# Side-chain edits at the interface of a minibinder for pyridoxamine 5'-phosphate oxidase

An aspartate near the end of a helix marked the site studied on pyridoxamine 5'-phosphate oxidase, an enzyme of vitamin B6 metabolism. Both helices of a 69-residue minibinder met this residue, while the loop between them reached the target's strands. All structures and outcomes reported here were predicted by computation and remain unverified by measurement.

Target sequence: MSLAMNSIRQLLRGLPSLAPPLPAFDVSRASPTPAAQFTDWLHHAIDAGVREPHAMTLSTVDPDGVPDARVLILKDLTDDTWWFATSSASPKGRHLTATPRAALTFYWPELGRQIRVRGPVITADPATSAQDFRERGASARAMAATGRQSTPKTAAPVPRDAPTDYPEWTVYGVAAGEAEFWQGDPDRDHTRLRYTATGGGWEKTQLCP

Starting binder: MSIRQRALEARRERLEELEERTLFNLEYPEMRPRGHEDAGGASPEEEREGLEMLLRRVRRALRKVAAAA

Predicted starting complex, target first:
Amino acid sequence: MSLAMNSIRQLLRGLPSLAPPLPAFDVSRASPTPAAQFTDWLHHAIDAGVREPHAMTLSTVDPDGVPDARVLILKDLTDDTWWFATSSASPKGRHLTATPRAALTFYWPELGRQIRVRGPVITADPATSAQDFRERGASARAMAATGRQSTPKTAAPVPRDAPTDYPEWTVYGVAAGEAEFWQGDPDRDHTRLRYTATGGGWEKTQLCP
Amino acid sequence: MSIRQRALEARRERLEELEERTLFNLEYPEMRPRGHEDAGGASPEEEREGLEMLLRRVRRALRKVAAAA
């Protein structure tokens, strides 16, 4: 018998996922809105010690229609809108300007849970964005105000004076048109509940796993 | 140790790590690591209140884990 190769394929198939026990998800008791449902799940995630449960993947589309994605943090949730902040001059900011639609993905492996939110992207009023910037620490303000996020790194120093204003700093919100709550099951009978906006409320639909 | 007991132990360990971090951030707010570039955007009072709420939740969760053990 030849020596088995330690391929990446073999290693990946050995990694566990959705290990029991996992929480139940009773869709008949789900909240009327996705914000309330997310809040309930977030509280559970914190109480279960999920690491960084507020971290999410923001997916955007560049001007050529190519998807792009990165992790950042949820900063607020109001009126079924998930808020975050970044520079409008960054690549993701420019994507959102050209195509103001996004998806957010939360993954909590400790609970086998996923949440997906999709919809149009709006901006908070300028005073809200300005306040968010001013409440950042001085070095964070100085770094953001360079406008150099995601550009090639150079030896140029960051100015030591930290501005109080940076108009490109923007609080964005994904106003949910659709949200999905996913609970993994060790026997692959995953529970999936989709919320779809209906112009005055929400329609809940359980999906096939 | 059963699967249930191992899961409770893992949950306890994660909650204890979070408690320790939360207490450190309450005691040394100026040394608090922000981590993500877009973190911040809250007054010091708001940050303290959030940490206090988090600490209360974590401690309640730890008590529930202890009771279930």

Each mutant carried one binder edit and was compared with the working design, the best found up to that point.

## 1. E37L

The backbone of E37, in the binder's loop, hydrogen-bonded to target R136. The predicted verdict on E37L was much worse binding. The mutant could not be placed reliably, so the cause remained uncertain, although leucine may have been too nonpolar for these surroundings.

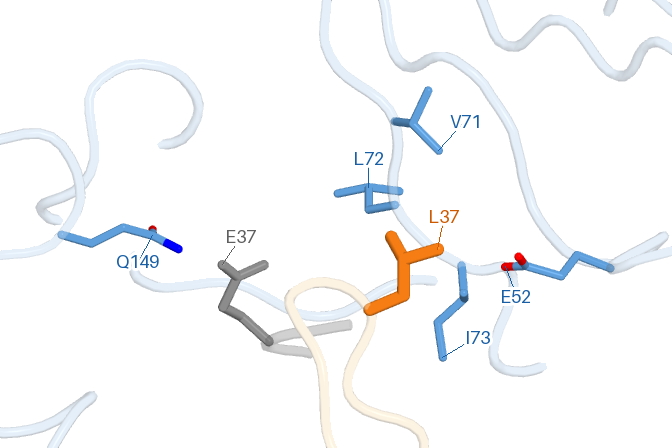
E37L, overlaid on the earlier design's pose, near target E52, I73 and Q149, with the old side chain gray, the new one orange and target residues blue. These views use one predicted model apiece and draw its polar contacts as dashes; the discussion ignores those that don't recur across predictions.

## 2. R11F

R11, in the binder's first helix, rested against target A48. With R11F, predicted binding weakened sharply. Again no dependable pose emerged; a rigid ring may have fitted poorly where a flexible, polar chain had lain.

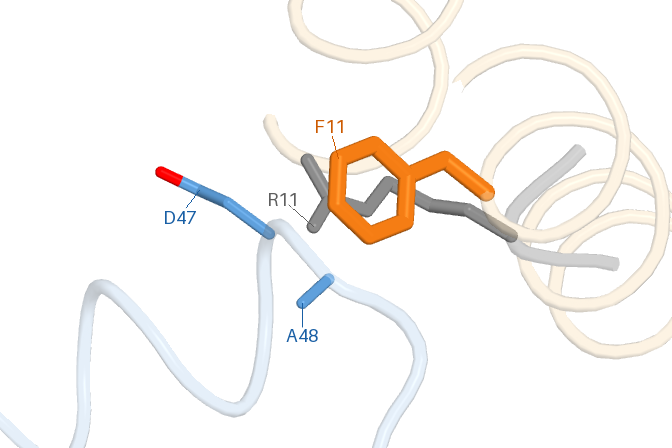
R11F beside target D47 and A48.

## 3. A61R

A61, in the binder's second helix, packed against target D47. In the A61R mutant, modelled recognition of the target was far poorer. Arginine kept the contact and added a salt bridge to D47, suggesting that charge pairing could not compensate for bulk here.

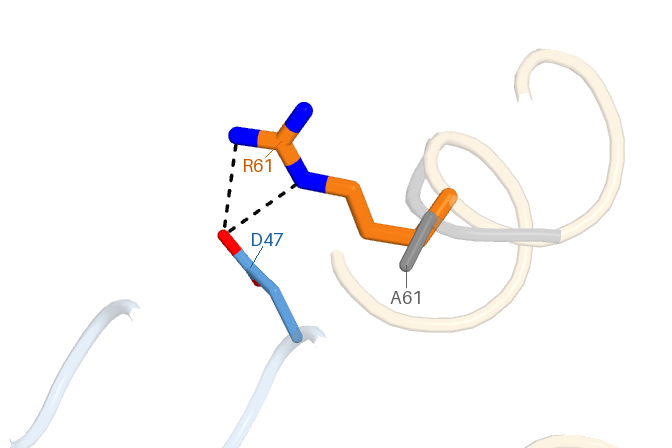
A61R beside target D47.

## 4. A39D

Binder loop residue A39 made a backbone hydrogen bond to target R136. When A39D was introduced, the prediction was impaired binding. Aspartate retained that bond and touched target I73, but neighbouring binder D38 exchanged its hydrogen bonds with target I73 and K75 for contacts with T86 and K92. Binder L15 also left target D47. The larger side chain probably disturbed the seating of the loop.

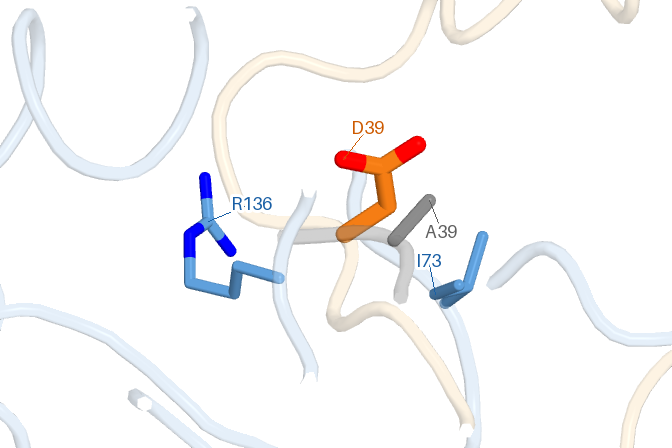
A39D with target I73 and R136.

## 5. R11Q

R11Q replaced the binder arginine lying against target A48. In the model, it appeared to enhance binding. Glutamine preserved the packing and added a hydrogen bond to the backbone of target D47, plausibly because its amide suited the exposed carbonyls at a helix end. This mutant became the working design.

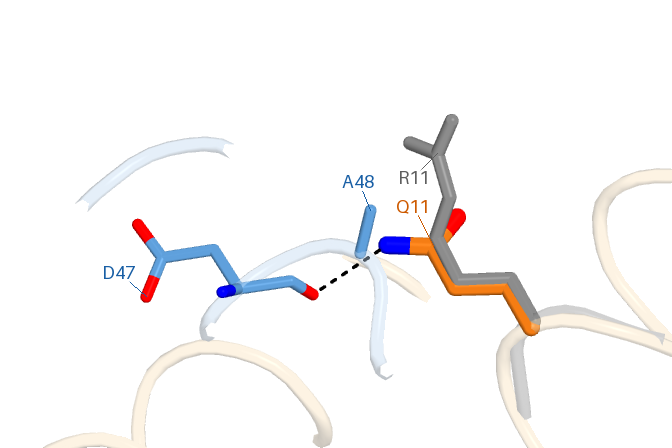
R11Q beside target D47 and A48.

## 6. R57M

R57, in the binder's second helix, lay against target H43, I46 and D47 and formed a salt bridge with D47. Carrying R57M, the binder was predicted to bind better than the working design. Methionine gave up D47 but still covered H43 and I46, so nonpolar packing seemed more valuable here than the ion pair. The edit was carried forward alongside R11Q.

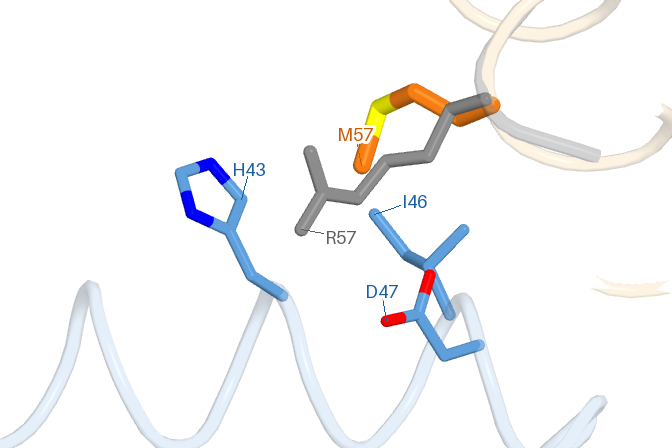
R57M with target H43, I46 and D47.

## 7. Q11F

Binder Q11 hydrogen-bonded to the backbone of target D47 and packed on A48. The computed verdict on Q11F was a severe loss of binding. Phenylalanine only grazed A48 and could not supply the hydrogen bond, consistent with its earlier showing at this position.

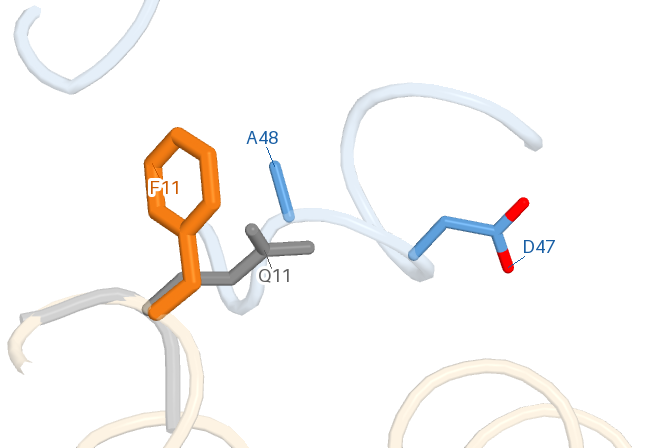
Q11F beside target D47 and A48.

## 8. A61G

A61G removed the binder methyl group resting on target D47. With this edit, binding was expected to weaken greatly. Glycine scarcely reached D47, and a new salt bridge from binder R60 to that residue did not rescue the mutant. Binder R14 also came against the like-charged target R51. Alanine probably offered a close fit that neither glycine nor arginine could match, and glycine may also have loosened the helix.

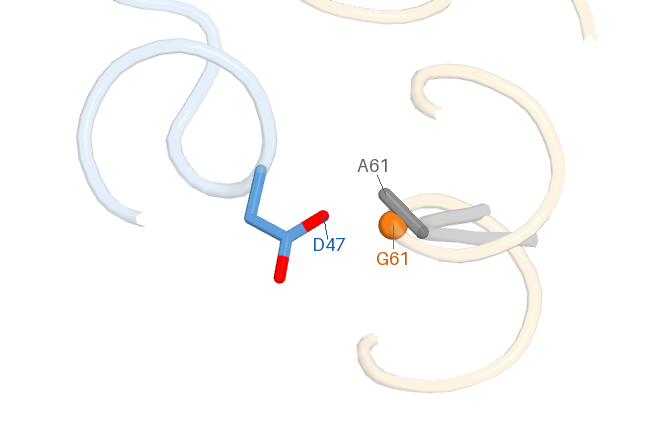
A61G beside target D47.

## 9. A39D with Q11 and M57 present

The binder alanine whose backbone bonded to target R136 was again changed to aspartate. In this mutant, predicted recognition was much poorer. D39 kept the bond and touched target I73, while binder D38 lost its hydrogen bonds to I73 and K75 and its packing on W169. The recurrence suggested that aspartate here dislodged its neighbour.

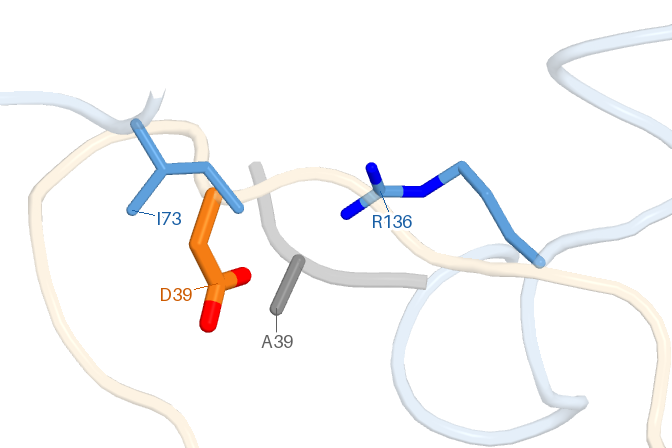
A39D with target I73 and R136.

## 10. A7V

A7, early in the binder's first helix, sat against target P21. Once A7V was introduced, the model indicated impaired binding. Valine touched the same proline, so the contacts did not explain the decline; its lower helix propensity was one possible cause.

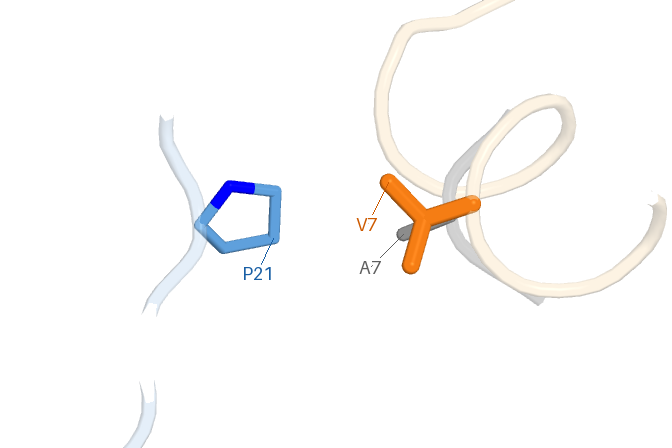
A7V beside target P21.

## 11. H36Y

Binder loop residue H36 hydrogen-bonded to target E52 and packed on I73. When modelled, H36Y appeared to strengthen binding. Tyrosine kept both interactions and extended its packing to E52 and L72. Binder E37 gained a hydrogen bond to target T86, and binder D38 settled against K75 and A85. The larger ring probably seated the loop more fully while remaining a hydrogen-bond donor. Y36 joined the working design.

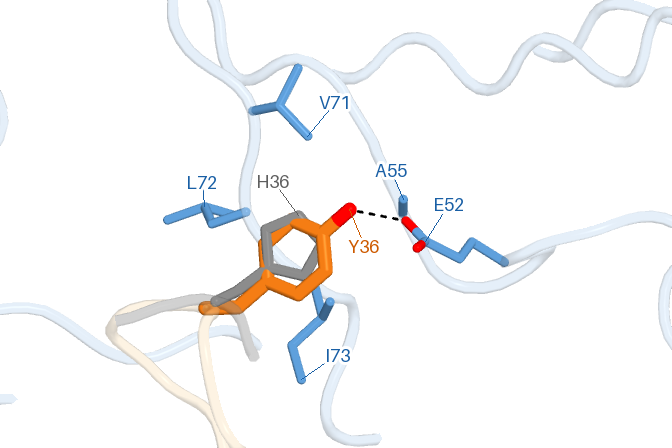
H36Y among target E52, A55, V71, L72 and I73.

## 12. D38N

Binder D38 hydrogen-bonded to the backbone of target I73, bonded through its own backbone to K75, and packed on K75, A85 and W169. Carrying D38N, the binder was predicted to bind much like the working design. Asparagine preserved the hydrogen bonds but packed on L72 instead, and binder E37 lost its links to target T86 and K92. Hydrogen bonding thus seemed to matter more than charge at position 38. D38 was retained.

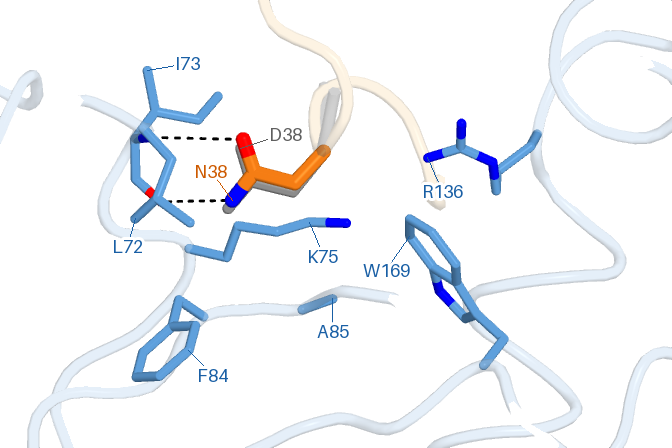
D38N among target L72, I73, K75, A85 and W169.

## 13. A39Y

A39Y placed an aromatic ring on the binder residue whose backbone met target R136. The predicted verdict was far worse binding. Tyrosine kept that bond and contacted target I73, and no lost contact accounted for the result. As with aspartate, a side chain larger than alanine may have crowded the loop.

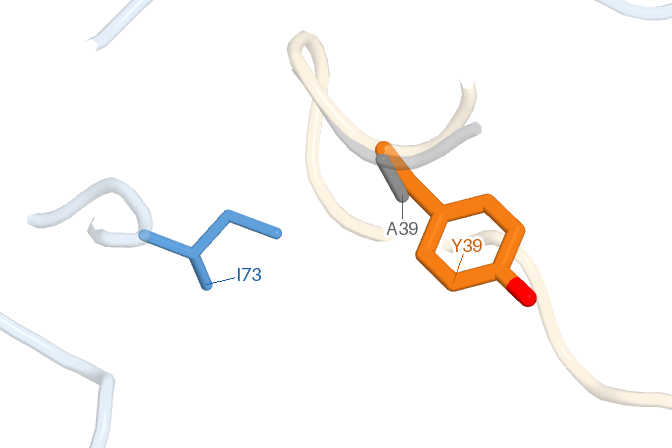
A39Y beside target I73.

## 14. A42S

Binder loop residue A42 only brushed target E135. With A42S, computed binding held about steady. Serine made equally slight contact, suggesting a peripheral position that tolerated a small polar group. The working design kept alanine.

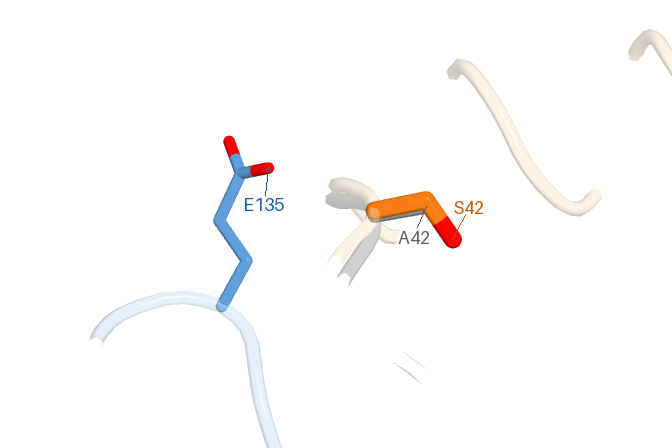
A42S near target E135.

## 15. S43Y

The next binder residue, S43, also lay at the fringe of target E135. In the S43Y mutant, modelled recognition was far poorer. Tyrosine packed on E135, but binder D38 lost its hydrogen bond to the I73 backbone. The added bulk may have shifted the loop away from a more useful interaction.

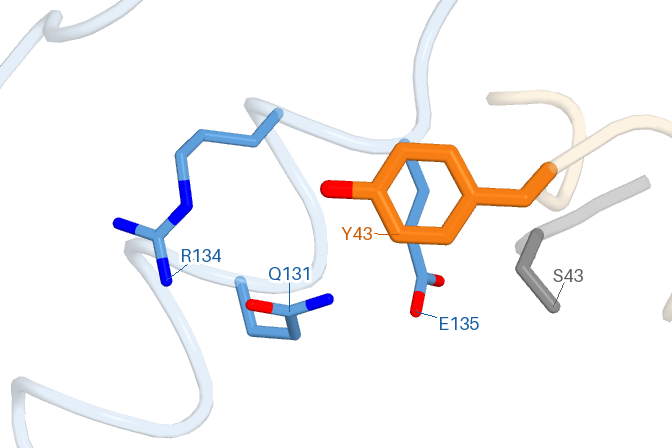
S43Y with target Q131, R134 and E135.

## 16. Q11L

Binder Q11 rested on target A48 and bonded to the D47 backbone. When Q11L was introduced, binding was predicted to be severely impaired. Leucine still packed on A48, but the hydrogen bond disappeared, as did the contact of binder L15 with target G49. Since arginine and glutamine both outperformed leucine and phenylalanine, the position appeared to need a flexible, polar side chain.

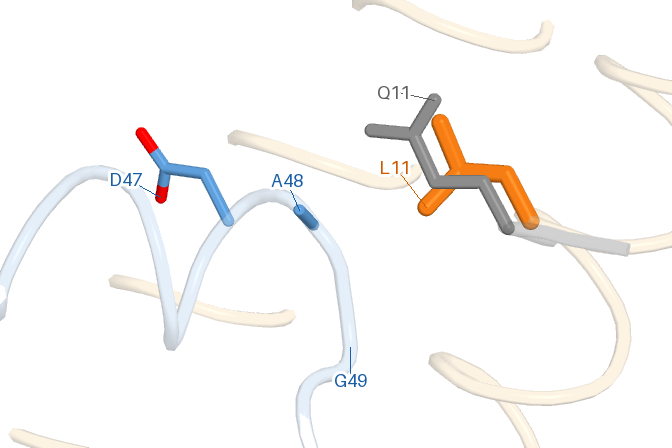
Q11L with target D47, A48 and G49.

## 17. R14S

R14, in the binder's first helix, hydrogen-bonded to the backbones of target A48 and G49 and packed on G49 and E110. In the model, R14S appeared to impair binding. Serine kept only the interactions with G49, probably because it was too short to reach A48 and E110.

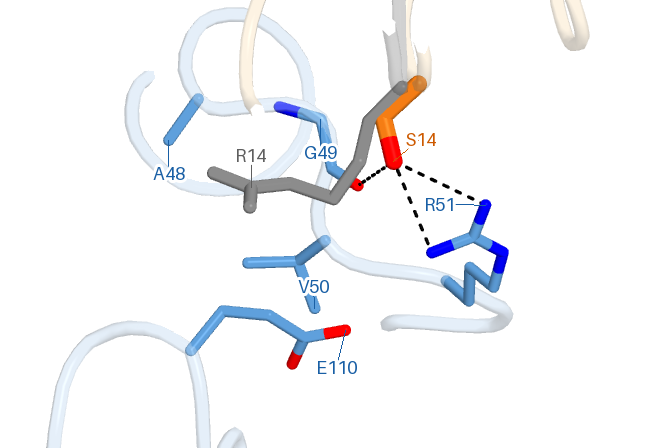
R14S with target A48, G49, R51 and E110.

## What the predictions favored

The best design combined R11Q, H36Y and R57M. It had a confidently modelled interface and was predicted to bind far better than the starting binder.

Final binder: MSIRQRALEAQRERLEELEERTLFNLEYPEMRPRGYEDAGGASPEEEREGLEMLLRMVRRALRKVAAAA

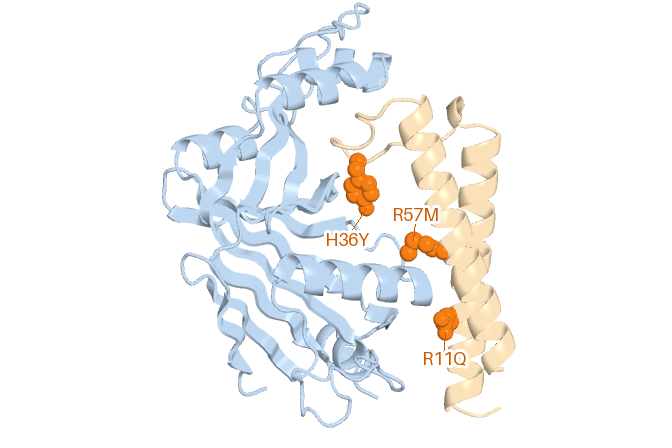
The final complex, with the target pale blue, the binder pale orange and side chains that differ from the start shown as orange spheres.

Around target D47 to G49, the predictions favored hydrogen bonds to the backbone, supplied by glutamine at binder position 11 and a long arginine at 14. Target H43 and I46 were better served by methionine than by arginine at 57. Alanine was preferred at 61, against target D47, and at 7, against P21.

In the binder's loop, the predictions favored tyrosine at 36 against target E52, L72 and I73, glutamate at 37 towards T86, K92 and Q149, and aspartate or asparagine at 38 to bond with the I73 backbone. Small residues suited 39 and 43, and position 42 accepted alanine or serine.

The changes to avoid were hydrophobic replacements at 11 and 37, added bulk at 7, 39, 43 and 61, and shortening at 14 and 61. An extra contact or salt bridge did not by itself improve predicted binding, and mutants that broke the hydrogen bond between binder D38 and the target I73 backbone consistently fared worse.